A phenylalanine on a strand of the target, a DUF306 domain-containing protein from Hydrogenovibrio, lies against both the framework and the CDR3 loop of the starting nanobody. All structures and binding outcomes here are computed predictions, and none comes from an assay.

Target: MLSMLSIAWLSACQFSPATSEAHAAELPEIHAPDEQMEKHLASHLWQLTAFFGQNIPTTGTTNLNFMPQNKSISGSAGCNRYFGSYTLHQDKLSFSQLGSTKMMCMDMTEEDAFFKRIGQVTRFKLNDDILTLFDRDMPVMQFTAQAKSNSH

Starting nanobody: EVQLVESGGGLVQPGGSLRLSCAASGFTISSSYMSWVRQAPGKGLEWIGRIDTGGSTSYNPSLKSLVTISRDNSKNTLYLQMNSLRAEDTATYYCAKVTPGENGGYQIIFMDYWGQGTTVTVSS

Here is the predicted structure of the unmutated complex.
Amino acid sequence: MLSMLSIAWLSACQFSPATSEAHAAELPEIHAPDEQMEKHLASHLWQLTAFFGQNIPTTGTTNLNFMPQNKSISGSAGCNRYFGSYTLHQDKLSFSQLGSTKMMCMDMTEEDAFFKRIGQVTRFKLNDDILTLFDRDMPVMQFTAQAKSNSH
Amino acid sequence: EVQLVESGGGLVQPGGSLRLSCAASGFTISSSYMSWVRQAPGKGLEWIGRIDTGGSTSYNPSLKSLVTISRDNSKNTLYLQMNSLRAEDTATYYCAKVTPGENGGYQIIFMDYWGQGTTVTVSS
């Protein structure tokens, strides 16, 4: 009867370097995902659907709109309108120069949490219609895409 | 009563220049932070810049080369000078009396009062 051969296999690192490890350093053509990311972000109105780390409910009234022409943001936060600026590079995203109207809403909890967290954002992830914003490695807010209105 | 009245808007050709005015009453503009903001048709509010009580200015970086904020304290009037105007600068322009604030270590600007606006149309 046939005997089984014993083969000793050396455990080696199975990680081969990706052949394209340095290609991300090429000039900004189709390898410049910033422009494609901005186009995707700007094509939707982003509705706030979750806060992370605290049990803060969302009402569907807070949103985020990207205007890449001047690197601006705008939207509603509770009963107030707001604006600001953004910078975006790769997965890095930050907001600055925030301003808003100053109306006293019936419940300020969502608005206050939104403004606090929008000021903390340093990174993002975008997966189809879900935008997740991060303070470093900690997710802070999640948005779901909605079609922008094309009517007046 | 605080009141802000913007004026000086109108039709201008691309590449042109325009100076907007904001006449203030009910307060002294040099004792307040003042801002210019705009809203293009179908778009959200966009910050242009601010002047503080000491006369120091700060601007939206994307607009800094195109705009200058100044004031004439003797006339209680704020100005926005705009140069090299483009079709994308078509908007209603508002001046605002603003209050700086803080939220989580980040500054936010509150618009306490703002005017009815003046409309600028950049078109050939």

Numbering is sequential along each chain, not by an antibody scheme. Every swap is in the binder's CDR3, and each candidate is compared with the baseline, the best design so far.

## Candidate 1

What does I109D do? Predicted affinity decreases. Binder Ile109 makes backbone hydrogen bonds with target Leu98 and Ser100. Aspartate could do likewise, but the candidate cannot be placed reliably, so contacts offer no explanation.

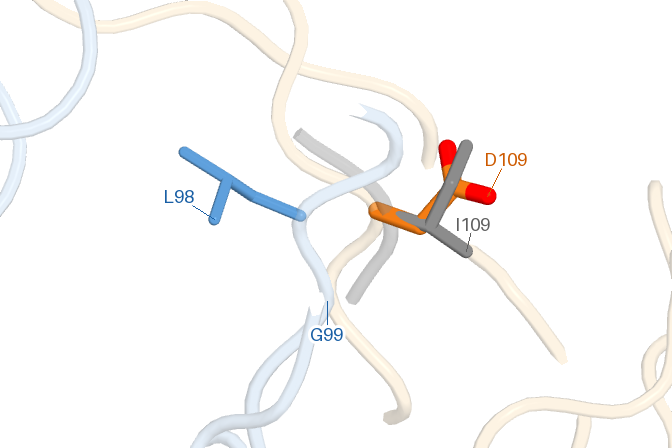
I109D near target Leu98 and Gly99, with the old side chain gray, the new one orange and target residues blue. These views use one predicted model apiece and draw its polar contacts as dashes; the text goes by what most predictions agree on, which may be fewer bonds.

## Candidate 2

How does Y106W+I108L fare? It is predicted to bind worse. Binder Tyr106 rests on target Gly119, and Ile108 on target Leu98, Gly99 and Phe115. The larger ring or shifted branch may fit poorly, but no dependable complex emerges.

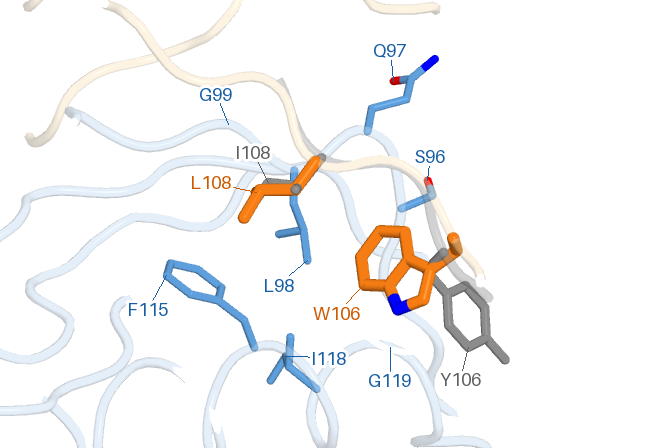
Y106W+I108L near target Leu98, Gly99, Phe115 and Gly119.

## Candidate 3

What about M111Q? The calculation disfavors it. Binder Met111 lies against target Phe83 and bonds to the Ser100 backbone. A polar amide probably suits that ring less well, though the new binding geometry is uncertain.

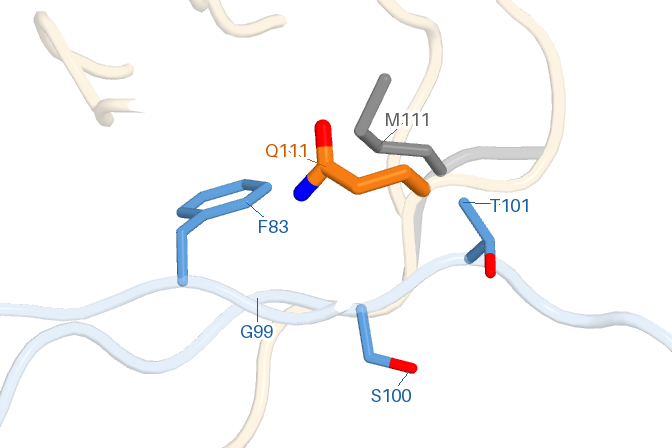
M111Q near target Phe83 and Ser100.

## Candidate 4

What follows from I108M? Predicted affinity increases, and the swap is kept. Methionine meets the same target residues, Leu98, Gly99 and Phe115, while binder Ile109 now reaches target Phe83. A flexible, unbranched chain may settle better on this nonpolar patch.

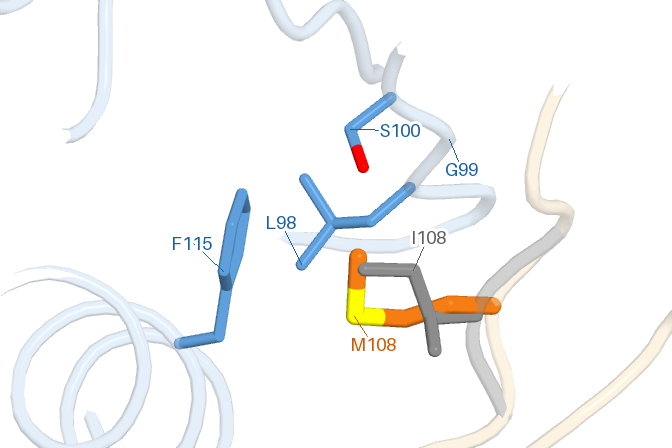
I108M near target Leu98, Gly99 and Phe115.

## Candidate 5

How does N103M+Y106V compare? It is predicted to bind far better and becomes the baseline. Binder Asn103 touches target Phe115, and methionine adds Glu111 and Asp112. In the outgoing baseline, binder Tyr106 contacts target Leu98 and Gly119 and bonds to the Phe95 backbone, whereas valine leans on Lys116. Binder Phe110 also gains target Ser100. Nonpolar chains may suit this helical surface, but neither swap is tested alone.

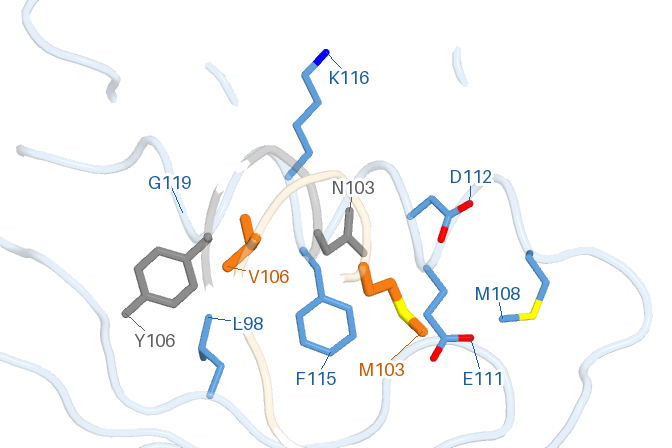
N103M+Y106V near target Glu111, Asp112, Phe115 and Lys116.

## Candidate 6

What happens with M103N+M108L? Predicted affinity decreases sharply. Asparagine gives up target Glu111, leucine gives up Gly99, and binder Ile109 leaves target Phe83. Thinner packing at either position could be responsible.

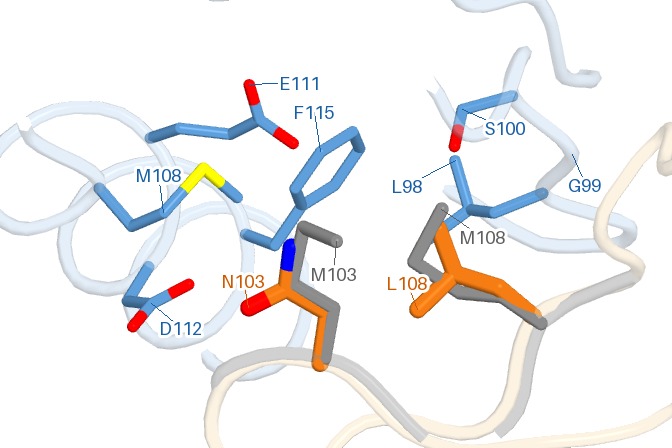
M103N+M108L near target Gly99, Glu111 and Phe115.

## Candidate 7

Where does G104D+V106K lead? It is predicted to bind worse. Where glycine only grazes the target, aspartate contacts Lys116 and hydrogen-bonds to Gln120. The new lysine meets target Gly119 instead of Lys116. Binder Met103 loses target Glu111 and Asp112, which may help outweigh the gains.

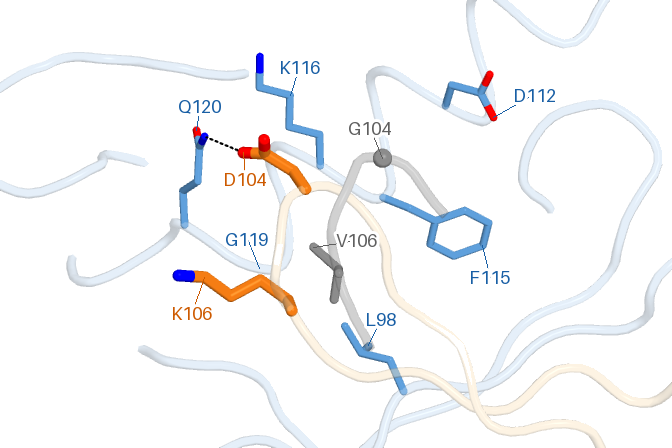
G104D+V106K near target Lys116, Gly119 and Gln120.

## Candidate 8

What is the effect of F110E+M111H? The calculation strongly disfavors it. Glutamate forms a salt bridge with target Lys102 but lacks phenylalanine's contact with Ser100. Histidine stays on target Phe83 and adds a hydrogen bond to Ser100, while binder Ile109 leaves Phe83. The polar bonds may not repay the cost of shedding water.

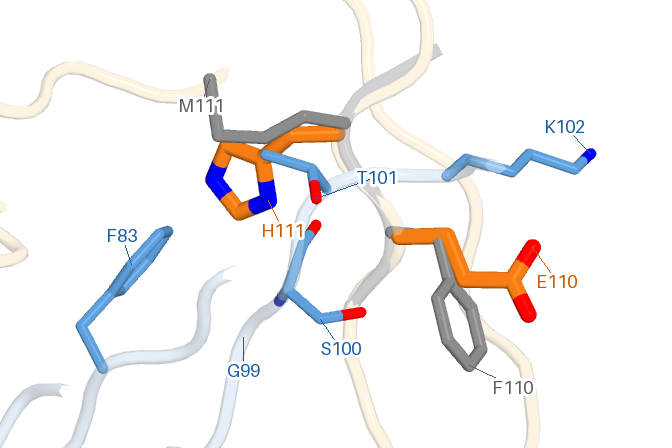
F110E+M111H near target Phe83, Ser100 and Lys102.

## Candidate 9

And Q107Y+M111G? It is predicted to bind far worse, with no trustworthy placement. Binder Gln107 only brushes target Leu98, whereas Met111 covers target Phe83. Removing that methionine side chain is a plausible cause, though tyrosine may contribute.

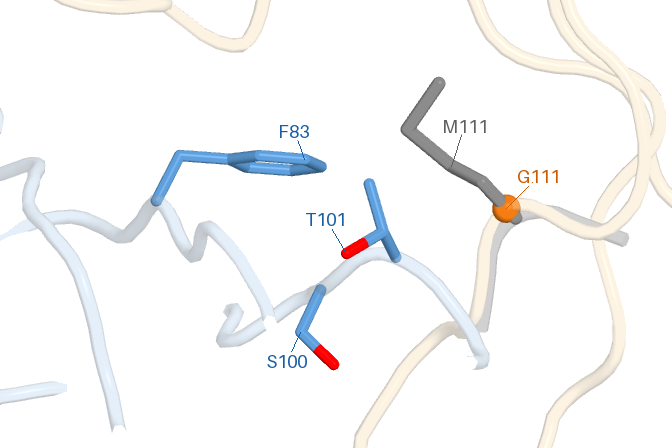
M111G near target Phe83, Ser100 and Thr101.

## Candidate 10

What does G104P+I109T bring? Predicted affinity decreases. Proline loses glycine's faint contacts with target Asp112 and Lys116. Threonine keeps the backbone bonds but drops isoleucine's contact with target Phe83. Either lost packing or a stiffer loop could explain the result.

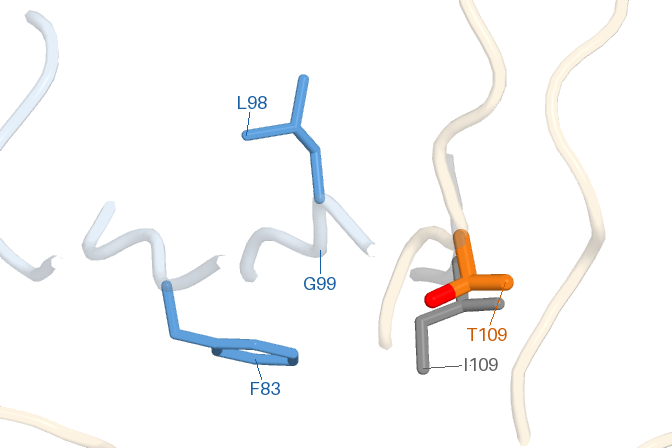
I109T near target Phe83, Leu98 and Gly99.

## Candidate 11

How does M103V+I109D perform? The calculation favors it, and both swaps join the baseline. Valine holds target Asp112 and Phe115 but releases Glu111. Aspartate keeps the backbone bonds to target Leu98 and Ser100 but releases Phe83. These losses do not explain the gain. Since I109D alone is disfavored in the starting design, its effect may depend on its neighbors, or valine may offset it.

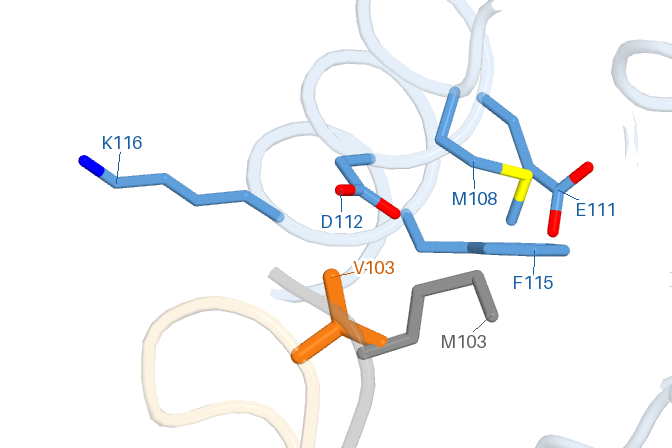
M103V near target Glu111, Asp112 and Phe115.

## Candidate 12

What comes of G105N+M111V? It is predicted to bind worse. Asparagine skims target Gly119 and Gln120, where glycine has no lasting contact, and valine retains methionine's partners. However, binder Val103 loses target Asp112 and binder Val106 loses target Lys116, suggesting a shifted loop.

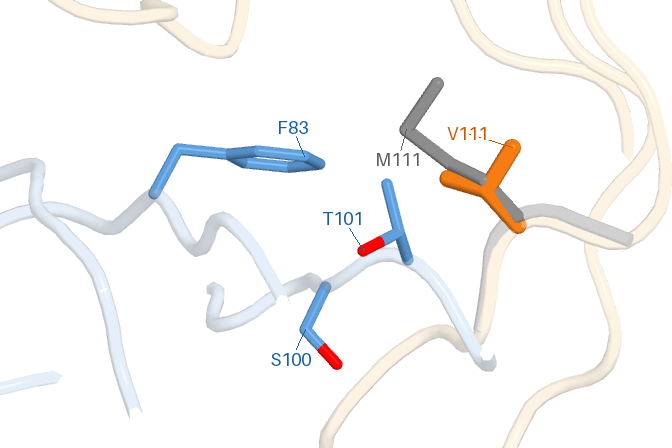
M111V near target Phe83, Ser100 and Thr101.

## Candidate 13

What about V103M+G105N? Predicted affinity decreases steeply. Methionine keeps target Phe115 but not Asp112, asparagine hardly reaches target Gln120, and binder Val106 leaves target Lys116. A looser hold on the helix may be the cost.

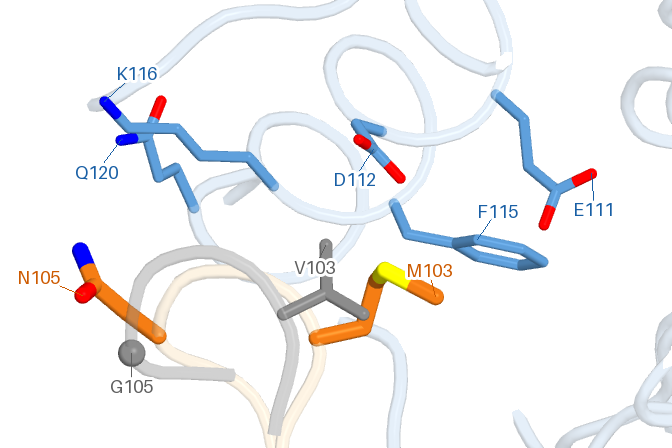
V103M+G105N near target Asp112, Phe115, Lys116 and Gln120.

## Candidate 14

How does Q107T fare? Predicted affinity is essentially unchanged, so the baseline keeps Gln107. Both side chains merely graze target Leu98, which probably leaves little to gain or lose.

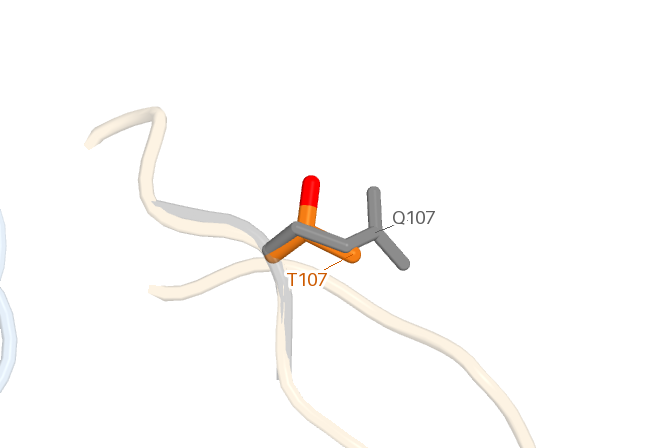
Q107T, with no target residue close enough to draw.

## Candidate 15

What does E102P+V103M do? It is strongly disfavored by the calculation. Neither residue at binder position 102 steadily touches the target, and methionine again lacks valine's contact with target Asp112. Binder Val106 leaves target Lys116, and binder Glu88 loses its hydrogen bond to target Gln69. Proline may reshape the loop, but the two effects cannot be separated.

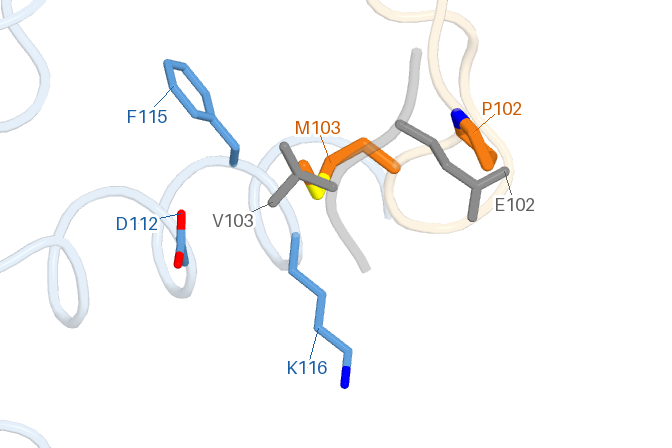
E102P+V103M near target Asp112, Phe115 and Lys116.

## Candidate 16

How does G104S+D109L compare? It is predicted to bind worse. Serine contacts target Lys116 more fully than glycine does, and leucine preserves aspartate's backbone bonds. The contacts leave this decline unexplained.

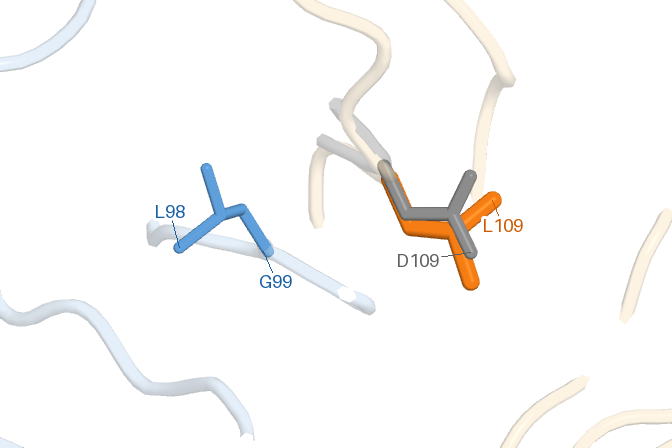
D109L near target Leu98 and Gly99.

## Candidate 17

What happens with V103W+D112Q? Predicted affinity decreases greatly. Tryptophan adds the target's Met108 and Glu111 and a hydrogen bond to its Asp112. Binder position 112 stays at the fringe of target Lys102, while binder Gln39 loses its bond to target Arg81. The bulky ring may nudge the nanobody out of position.

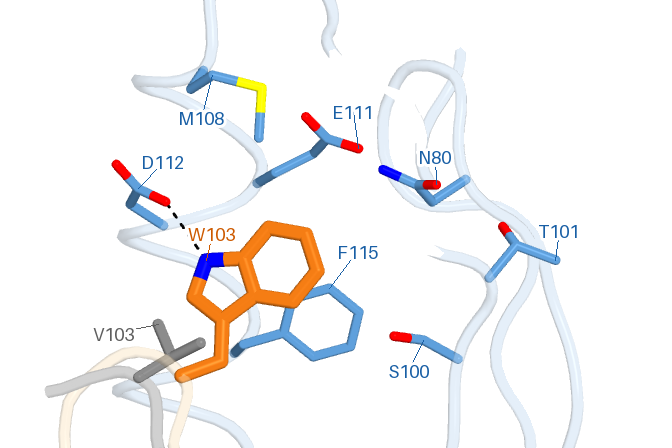
V103W near target Met108, Glu111, Asp112 and Phe115.

## What this target wants

Candidate 11 is the best design overall. It carries N103V+Y106V+I108M+I109D and is predicted to bind far better than the start, with a confidently modelled interface.

Final nanobody: EVQLVESGGGLVQPGGSLRLSCAASGFTISSSYMSWVRQAPGKGLEWIGRIDTGGSTSYNPSLKSLVTISRDNSKNTLYLQMNSLRAEDTATYYCAKVTPGEVGGVQMDFMDYWGQGTTVTVSS

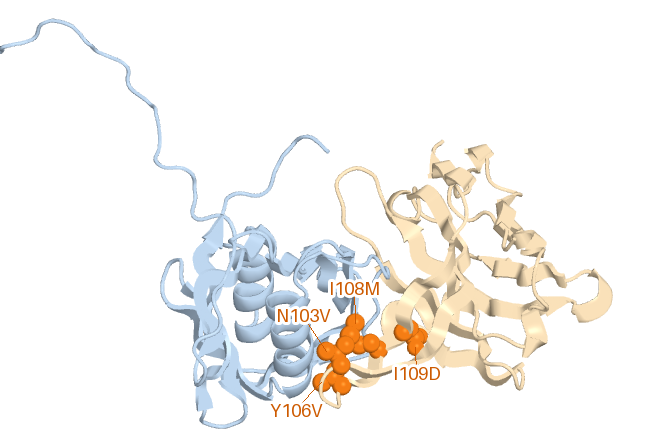
The final complex, with the target pale blue, the binder pale orange and side chains that differ from the start as orange spheres.

The predictions favor nonpolar cover for target Phe83, supplied by binder Val37, Leu45, Trp47 and Met111. Nearby, the unchanged framework hydrogen-bonds to target Gln69, Asn70, Ser72 and Arg81. Binder position 109 pairs its backbone with target Leu98 and Ser100, and its best side chain remains unsettled.

In the binder's loop, the predictions favor flexible Met108 against target Leu98, Gly99 and Phe115, and compact Val103 and Val106 along the target helix, although the valines arrive only in paired swaps. They disfavor replacing binder Met111, as well as pairs that introduce proline, replace Gly104 or Gly105, or put tryptophan at 103 or 106. Extra hydrogen bonds or a salt bridge bring no predicted gain here when existing contacts are lost along with them.